# A Nanobody on the Helical Face of a GAF Domain Protein

What does the binder have to cover? A surface built mostly from helices near the start of the target's chain. Small alanines (Ala4, Ala8, Ala12, Ala25, Ala28) sit beside the greasy Val5 and Ile29, and charged residues are scattered among them: Arg7, Glu21, Arg24, Arg31 and Asp32. The loop residues Met1, Thr15, Ala17 and Ser35 lie around the edges.

The target is a GAF domain-containing protein from a Vulcanimicrobiota bacterium. The binder is a nanobody, a single antibody domain that usually grips its target through three loops, CDR1, CDR2 and CDR3. Numbering here is sequential along each chain. The structures and the binding changes alike are computed by models; none of them is measured.

Target sequence: MSNAVMRALAQAVDTEAPREERARAAAAIVRDARSYRWVGIYDVGDEEIVAIGHSGATPPMHERFAVEHGLSGEAVRTRATVVASTGSEAIVPILGAESAIVIGTLDVENDRIDAFTGDDLAFLEECAAVLRPLYD

Starting nanobody sequence: DVQLVESGGGLVQPGGSLRLSCAASESISSSELMAWYRQGPGEQRELVAVIDSNGFKLYADSVKGRFTISRDNAKNMVYLLMSNLRPEDTAVYYCNRFFQEPWGQGTQVTVSS

Modelled complex:
């Protein structure tokens, strides 16, 4: 199943459309693939993290915030996936191809405590790799 | 919860056209992604086309330029216009929200001379 999802995801990020439309479609693909509640895709800049697009009922709580802030800041500092202590949110860093610099995040929320299995995290990390062309 | 009924399949000759319809039992306006899939004899179900709520569309390489997906949120309908059909397009076609269950019965498309 992940092969078909990853192919759809790759097509969404590679198509000739505005970046925000590609990000919204990519977020929707990730969200619907595992029935997550909410998915957001973000730019990580030198000082700020900025939302590019999302899928889910509500807009991002914060569309722009300091790069060191919260779980996203932890994902940037550690260059690794961070899961909230409740287990209801995962932040997956998107890394530059050779640099291991965090250039974006894939933020995923679910409806319940301890919502992310190891298989979910592996899936999301594969999605994050496929998303990289959105940052080219 | 949402029931999807596919229709419009049939037997056509190579080069022919068909328009598939998908009727949803509930509003699809809140469903961000709607998709068509197909499953040929002895094959796994494959994604054919996806459309988001804004009209953004994606197609499998095998159908690009020949198939067009569309949706009518007011009527709770999703369509697949298939043209220049080939024998390899023979399959049962399914409509659904992106990778959701349950699946409908599908509609058979057979392309044969």
């Amino acid at each position: 199943m992940s092969n078909a999802v990853m192919r759809a995801l790759a097509q969404a990020v590679d198509t000739e459309a505005p970046r925000e439309e590609r990000a919204r479609a990519a977020a929707a693909i990730v969200r619907d693939a595992r029935s997550y509640r909410w998915v957001g895709i973000y730019d990580v800049g030198d000082e700020e993290i900025v939302a590019i697009g999302h899928s889910g009922a509500t807009p991002p709580m914060h569309e722009r915030f300091a790069v060191e802030h919260g779980l996203s800041g932890e994902a940037v500092r550690t260059r690794a996936t961070v899961v909230a202590s409740t287990g209801s949110e995962a932040i997956v860093p998107i890394l530059g191809a050779e640099s291991a610099i965090v250039i974006g995040t894939l933020d995923v929320e679910n409806d319940r405590i301890d919502a992310f299995t190891g298989d979910d995290l592996a899936f999301l990390e594969e999605c994050a790799a496929v998303l990289r062309p959105l940052y080219d | 919860d949402v029931q999807l009924v596919e229709s419009g399949g049939g037997l056509v000759q190579p080069g022919g056209s068909l328009r598939l319809s998908c009727a949803a039992s509930e509003s699809i306006s809140s469903s961000e992604l709607m998709a068509w899939y197909r499953q040929g004899p002895g094959e796994q179900r494959e994604l054919v086309a996806v459309i988001d709520s804004n009209g953004f569309k994606l197609y499998a390489d095998s159908v690009k330029g020949r198939f067009t997906i569309s949706r009518d949120n007011a009527k709770n309908m999703v369509y697949l216009l298939m043209s220049n059909l080939r024998p390899e397009d023979t399959a049962v076609y399914y409509c659904n929200r992106f990778f959701q269950e349950p699946w409908g019965q599908g509609t058979q498309v057979t392309v044969s001379s």

The model finds no trustworthy placement for this starting nanobody on the target. Each mutant below is compared with the parent sequence, meaning the best design so far.

## Gln100Lys

Consider Gln100Lys, a mutation in CDR3. Does it raise, lower or preserve predicted binding to the target? It roughly preserves it, and the parent sequence stays as it is. The mutation replaces a neutral, polar side chain with a longer, positively charged one. In the mutant's model, Lys100 hydrogen-bonds to the target's Ser35. The parent has no reliable pose, so we cannot say what Gln100 does beforehand. Both side chains are polar, which may be why the swap costs little.

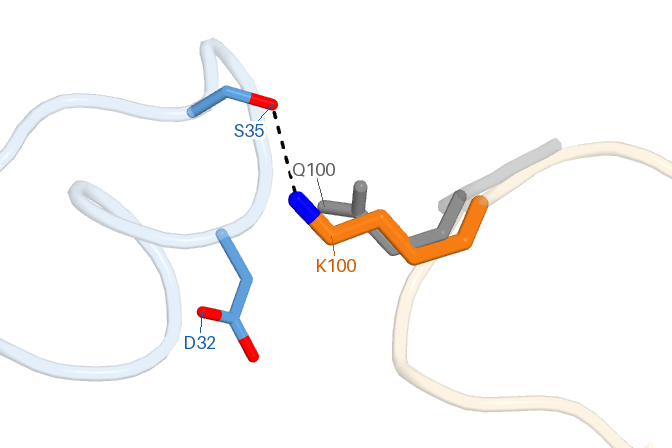
Close-up of Gln100Lys, with the old side chain in gray, the new one in orange and the target's Asp32 and Ser35 in blue. In every panel, a dashed line is a polar contact in that particular model; the text follows the consensus of the predictions, so the two can differ.

## Phe98Trp

Is the Phe98Trp mutant a poorer predicted binder than the parent sequence? Yes, a poorer one, so Phe98 stays. This CDR3 mutation exchanges one aromatic side chain for a bulkier one. Neither version is placed with confidence, so there are no contacts to explain the drop. The extra size may simply be hard to accommodate, but that is only a guess.

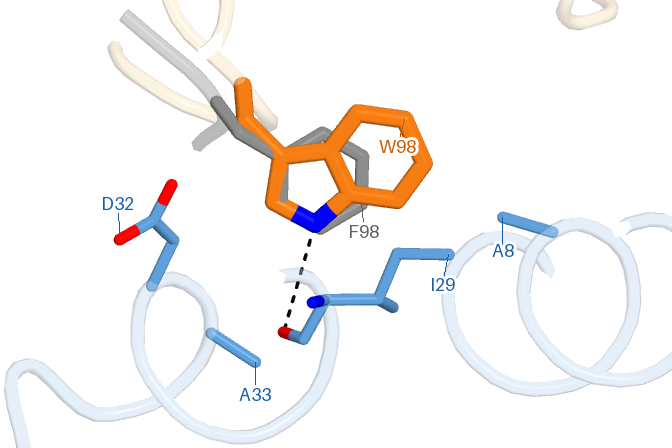
Close-up of Phe98Trp, with the target's Ala8, Ile29, Asp32 and Ala33.

## Leu33Trp

Is it true, as a colleague might suggest, that the Leu33Trp mutant is predicted to bind more poorly than the parent sequence? Yes, the colleague is right, and Leu33 is kept. The mutation sits in CDR1 and turns a medium-sized greasy side chain into a large aromatic one. Again the model gives no dependable pose before or after. Greasiness is largely retained, so the added bulk is the likelier problem, though no contact confirms it.

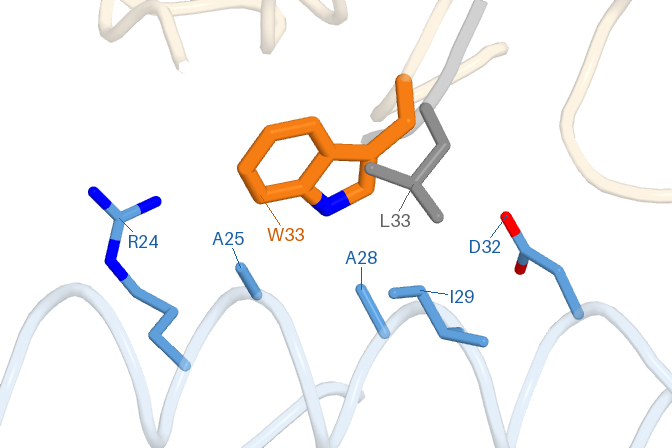
Close-up of Leu33Trp, with the target's Arg24, Ala25, Ala28, Ile29 and Asp32.

## Phe98Asp

Is Phe98Asp predicted to strengthen or weaken binding to the target? It is predicted to weaken it, and the parent sequence is retained. Here the large, greasy ring in CDR3 gives way to a small, negatively charged side chain. No confident pose exists for either version. Still, a charge is a poor substitute for a greasy group wherever the surroundings are nonpolar, and that plausibly accounts for the loss.

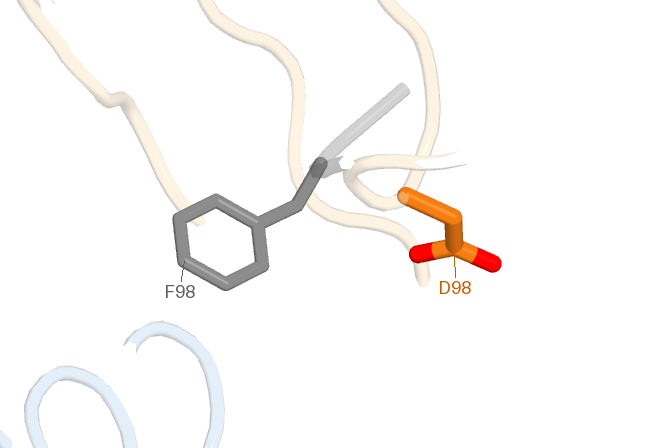
Close-up of Phe98Asp, with the old binder laid onto the new pose; no target residue is close enough to be drawn.

## Leu33Pro

Does Leu33Pro leave the predicted affinity intact? No, it drops, so Leu33 remains in the parent sequence. This CDR1 mutation puts in proline, whose ring restricts the backbone and offers a smaller greasy surface than leucine. Either property could hurt, and with no reliable contacts on either side of the change, the model does not tell us which matters.

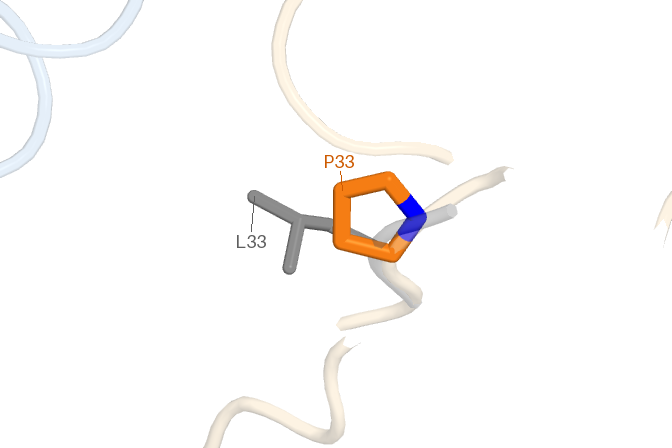
Close-up of Leu33Pro, with the old binder laid onto the new pose; no target residue is close enough to be drawn.

## Asn54Trp

Now Asn54Trp, in CDR2: a good idea or a bad idea for binding? A good idea: predicted binding improves by a large margin, and Trp54 joins the parent sequence. Asn54 is small and polar, and has no confidently modelled contact. Trp54 lies against the target's Arg24. A broad aromatic ring can pack well along an arginine's long side chain, which probably contributes to the gain.

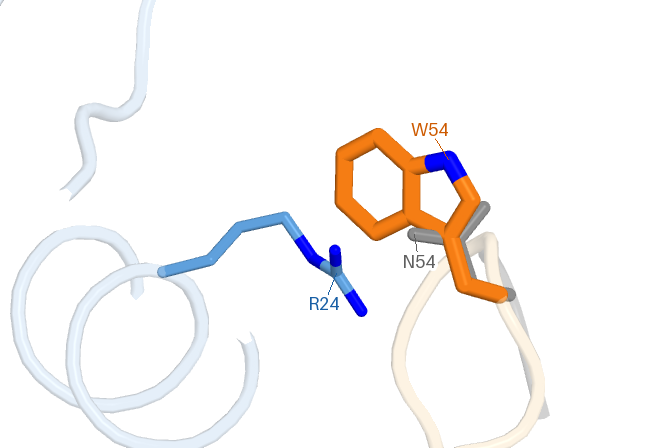
Close-up of Asn54Trp, with the target's Arg24.

## Gln100His

Consider Gln100His, made in the parent that carries Trp54. Does it raise, lower or preserve predicted binding? It lowers it, and Gln100 stays. In the parent, the Gln100 side chain hydrogen-bonds to the backbone of the target's Asp32. His100 is also polar, but it holds no steady contact with the target. Losing that hydrogen bond is the likely cost. Polarity alone, it seems, is not enough here; the side chain also has to reach a partner.

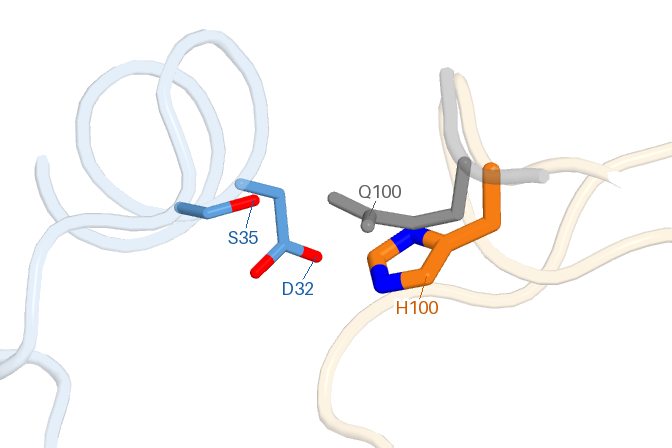
Close-up of Gln100His, with the target's Asp32 and Ser35.

## Asp52Phe

Is the Asp52Phe mutant a poorer predicted binder than the parent sequence? No, it is a better one, and Phe52 is carried forward. The parent's Asp52, in CDR2, forms a salt bridge with the target's Arg24. Phe52 gives that up and packs instead on Ala25, Ala28 and Ile29. Nearby, Trp54 gains a hydrogen bond to Glu21 and packing on Ala25, while Leu58 shifts its packing from Gln11 to Thr15. The likely reason for the gain is that a greasy ring suits this nonpolar patch better than a charge does, even a paired one.

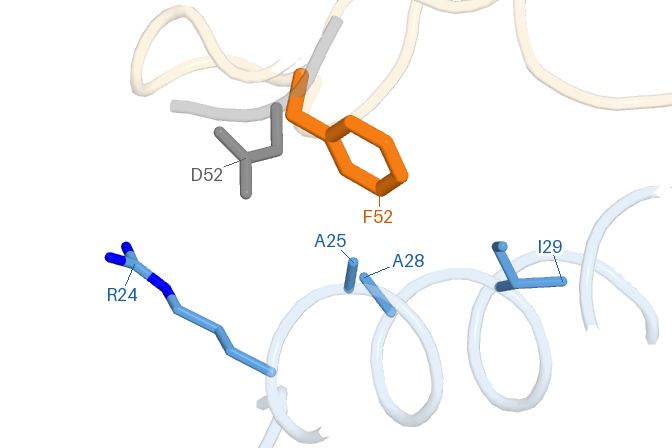
Close-up of Asp52Phe, with the target's Arg24, Ala25, Ala28 and Ile29.

## Phe98Met

Would a colleague be right to say that the Phe98Met mutant is predicted to bind more poorly than the parent sequence? No, it is predicted to bind more strongly, and Met98 enters the parent sequence. Phe98 packs on the target's Ala8, Ile29 and Asp32. Met98 keeps all three and adds Val5 and Ala33, and its backbone hydrogen-bonds to Asp32. One contact goes missing elsewhere: Leu33 no longer packs on Ala28. Methionine is greasy but slimmer and more flexible than phenylalanine, which may help it fit among these small residues.

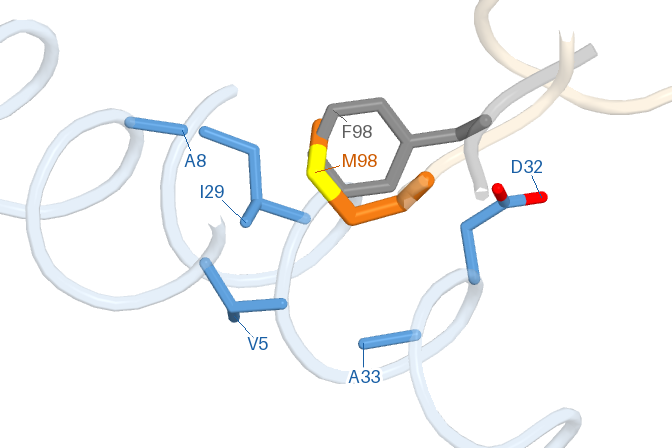
Close-up of Phe98Met, with the target's Val5, Ala8, Ile29, Asp32 and Ala33.

## Leu58Tyr

Is Leu58Tyr predicted to strengthen or weaken binding to the target? Neither; predicted binding stays about the same, and Leu58 is kept. This residue, in CDR2, packs on the target's Gln11, Ala12 and Thr15. Tyr58 retains those contacts, adds packing on Ile29 and hydrogen-bonds to the backbone of Ala8. Phe99 also comes to pack on Val5. On contacts alone we might expect a gain, and the model's contacts do not explain why none appears.

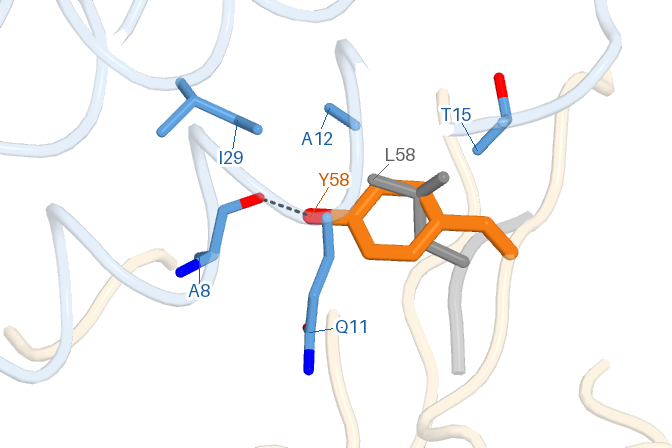
Close-up of Leu58Tyr, with the target's Ala8, Gln11, Ala12, Thr15 and Ile29.

## Trp54Gln

Does Trp54Gln leave the predicted affinity intact? No, it falls drastically, and Trp54 stays. In the parent, Trp54 packs on the target's Arg24, Ala25 and Ala28 and hydrogen-bonds to Glu21. With Gln54 the model no longer places the residue with confidence. Glutamine can still form hydrogen bonds, but it lacks the large aromatic surface, and that is probably what the interface misses.

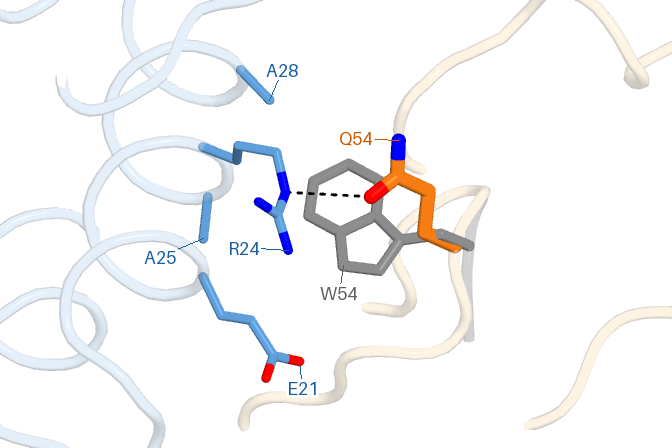
Close-up of Trp54Gln, with the target's Glu21, Arg24, Ala25 and Ala28.

## Trp54Asn

What about Trp54Asn, which returns the starting residue to a parent now carrying Phe52 and Met98: good or bad for binding? Bad; predicted binding drops severely, and the mutation is not kept. Asn54 makes only marginal contact with the target's Glu21, and the packing on Arg24, Ala25 and Ala28 is gone. A small polar side chain probably cannot cover the surface that tryptophan does.

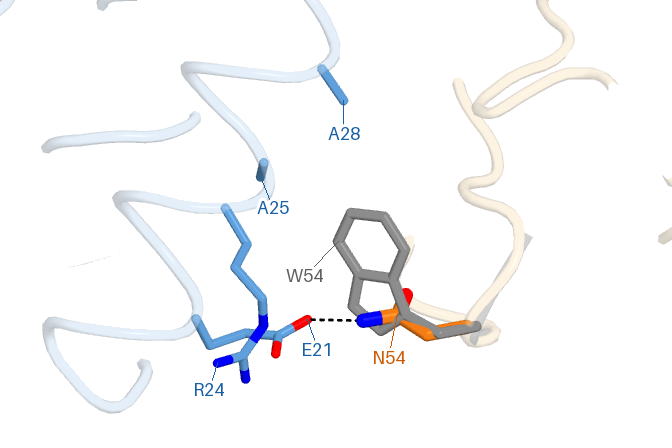
Close-up of Trp54Asn, with the target's Glu21, Arg24, Ala25 and Ala28.

## Phe99Ile

Consider Phe99Ile, in CDR3. Does it raise, lower or preserve predicted binding? It preserves it, more or less, and Phe99 remains in the parent sequence. Phe99 packs on the target's Met1 and Ala4, and Ile99 packs on the same two. Elsewhere, the binder's Arg97 gains packing on Asp32. Both side chains are greasy, so this spot seems to ask for a nonpolar group without insisting on an aromatic ring.

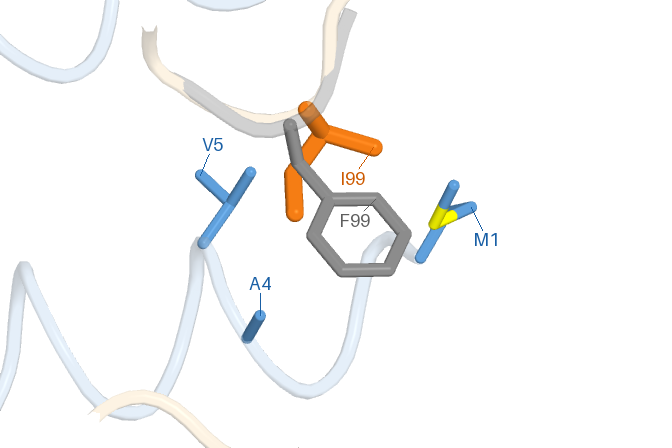
Close-up of Phe99Ile, with the target's Met1, Ala4 and Val5.

## Phe56Tyr

Is the Phe56Tyr mutant a poorer predicted binder than the parent sequence? Yes, a poorer one, so Phe56 stays. In CDR2, Phe56 packs on the target's Thr15, Ala17, Glu21 and Ala25. Tyr56 keeps the last three but trades its packing on Thr15 for a hydrogen bond to it, and Leu58 loses its own packing on Thr15. The added hydroxyl is polar, and the new hydrogen bond apparently does not repay the lost packing.

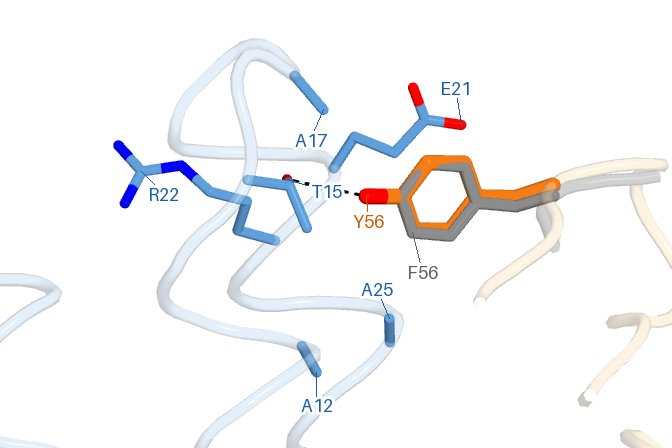
Close-up of Phe56Tyr, with the target's Ala12, Thr15, Ala17, Glu21, Arg22 and Ala25.

## Trp54Ser

Would a colleague be right that the Trp54Ser mutant is predicted to bind more poorly than the parent sequence? Yes, and by a wide margin, so Trp54 is retained. Ser54 is tiny and polar. It only grazes the target's Glu21, and the packing on Arg24, Ala25 and Ala28 disappears. The loss of that large aromatic surface is again the likeliest reason.

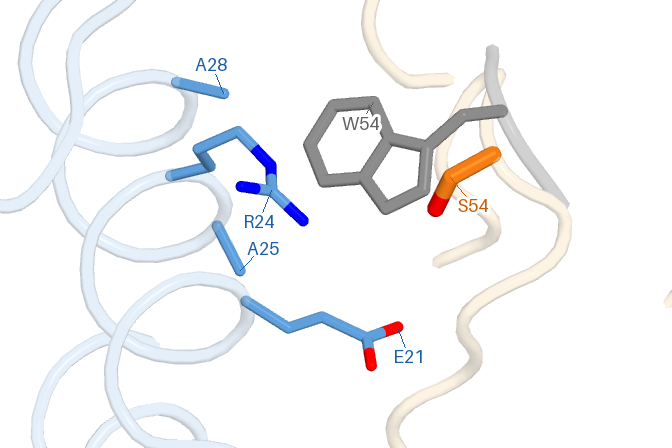
Close-up of Trp54Ser, with the target's Glu21, Arg24, Ala25 and Ala28.

## The best design

Which sequence is left standing? The one that carries Asp52Phe + Asn54Trp + Phe98Met. Its predicted binding is far better than that of the starting nanobody, and the model now places it on the target with confidence.

Final nanobody sequence: DVQLVESGGGLVQPGGSLRLSCAASESISSSELMAWYRQGPGEQRELVAVIFSWGFKLYADSVKGRFTISRDNAKNMVYLLMSNLRPEDTAVYYCNRMFQEPWGQGTQVTVSS

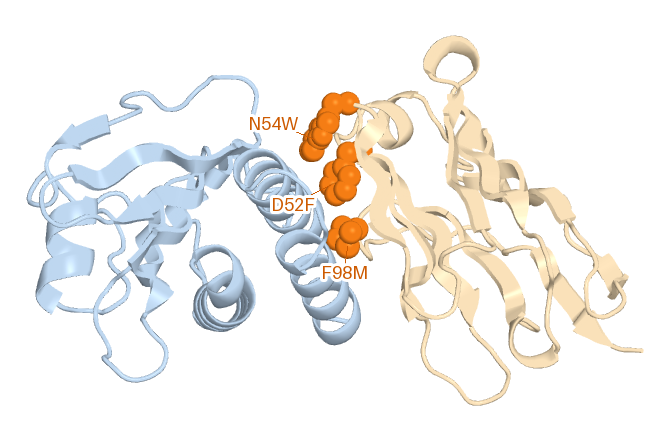
The whole final complex, with the target in pale blue, the binder in pale orange and the side chains that differ from the start as orange spheres.

## What this target wants from a binder

Where does the interface get its strength, as far as the predictions can say? Chiefly from CDR2. Position 54 favors tryptophan, lying over Arg24, Ala25 and Ala28 and hydrogen-bonded to Glu21; asparagine, glutamine and serine are all predicted to be far worse. Position 52 favors phenylalanine over aspartate, against Ala25, Ala28 and Ile29. Position 56 prefers phenylalanine to tyrosine. Position 58 accepts leucine or tyrosine about equally.

CDR3 adds a second greasy contact. At position 98 methionine is favored over phenylalanine, next to Val5, Ala8 and Ile29. Tryptophan and aspartate fare worse than phenylalanine there, though both were tried in the starting sequence, before any reliable pose existed. Position 99 tolerates phenylalanine or isoleucine against Met1 and Ala4. Position 100 wants a polar side chain that finds a partner: in the final model Gln100 hydrogen-bonds to Ser35 and to the backbone of Asp32. Lysine does about as well in the starting sequence, while histidine loses its hold.

In CDR1, Leu33 packs on Ile29 and Asp32, and the predictions favor keeping it over tryptophan or proline. Its neighbor Glu32 forms a salt bridge with Arg31, and the framework's Glu46 forms one with Arg7. Neither glutamate is varied here, so their importance remains untested.

What should a designer avoid? The predictions speak against small polar side chains at position 54, and against giving up greasy contact for polarity at positions 52 and 56. They also warn that bulk is not a cure-all: tryptophan appears to help greatly at 54, yet is predicted to hurt at 33 and 98.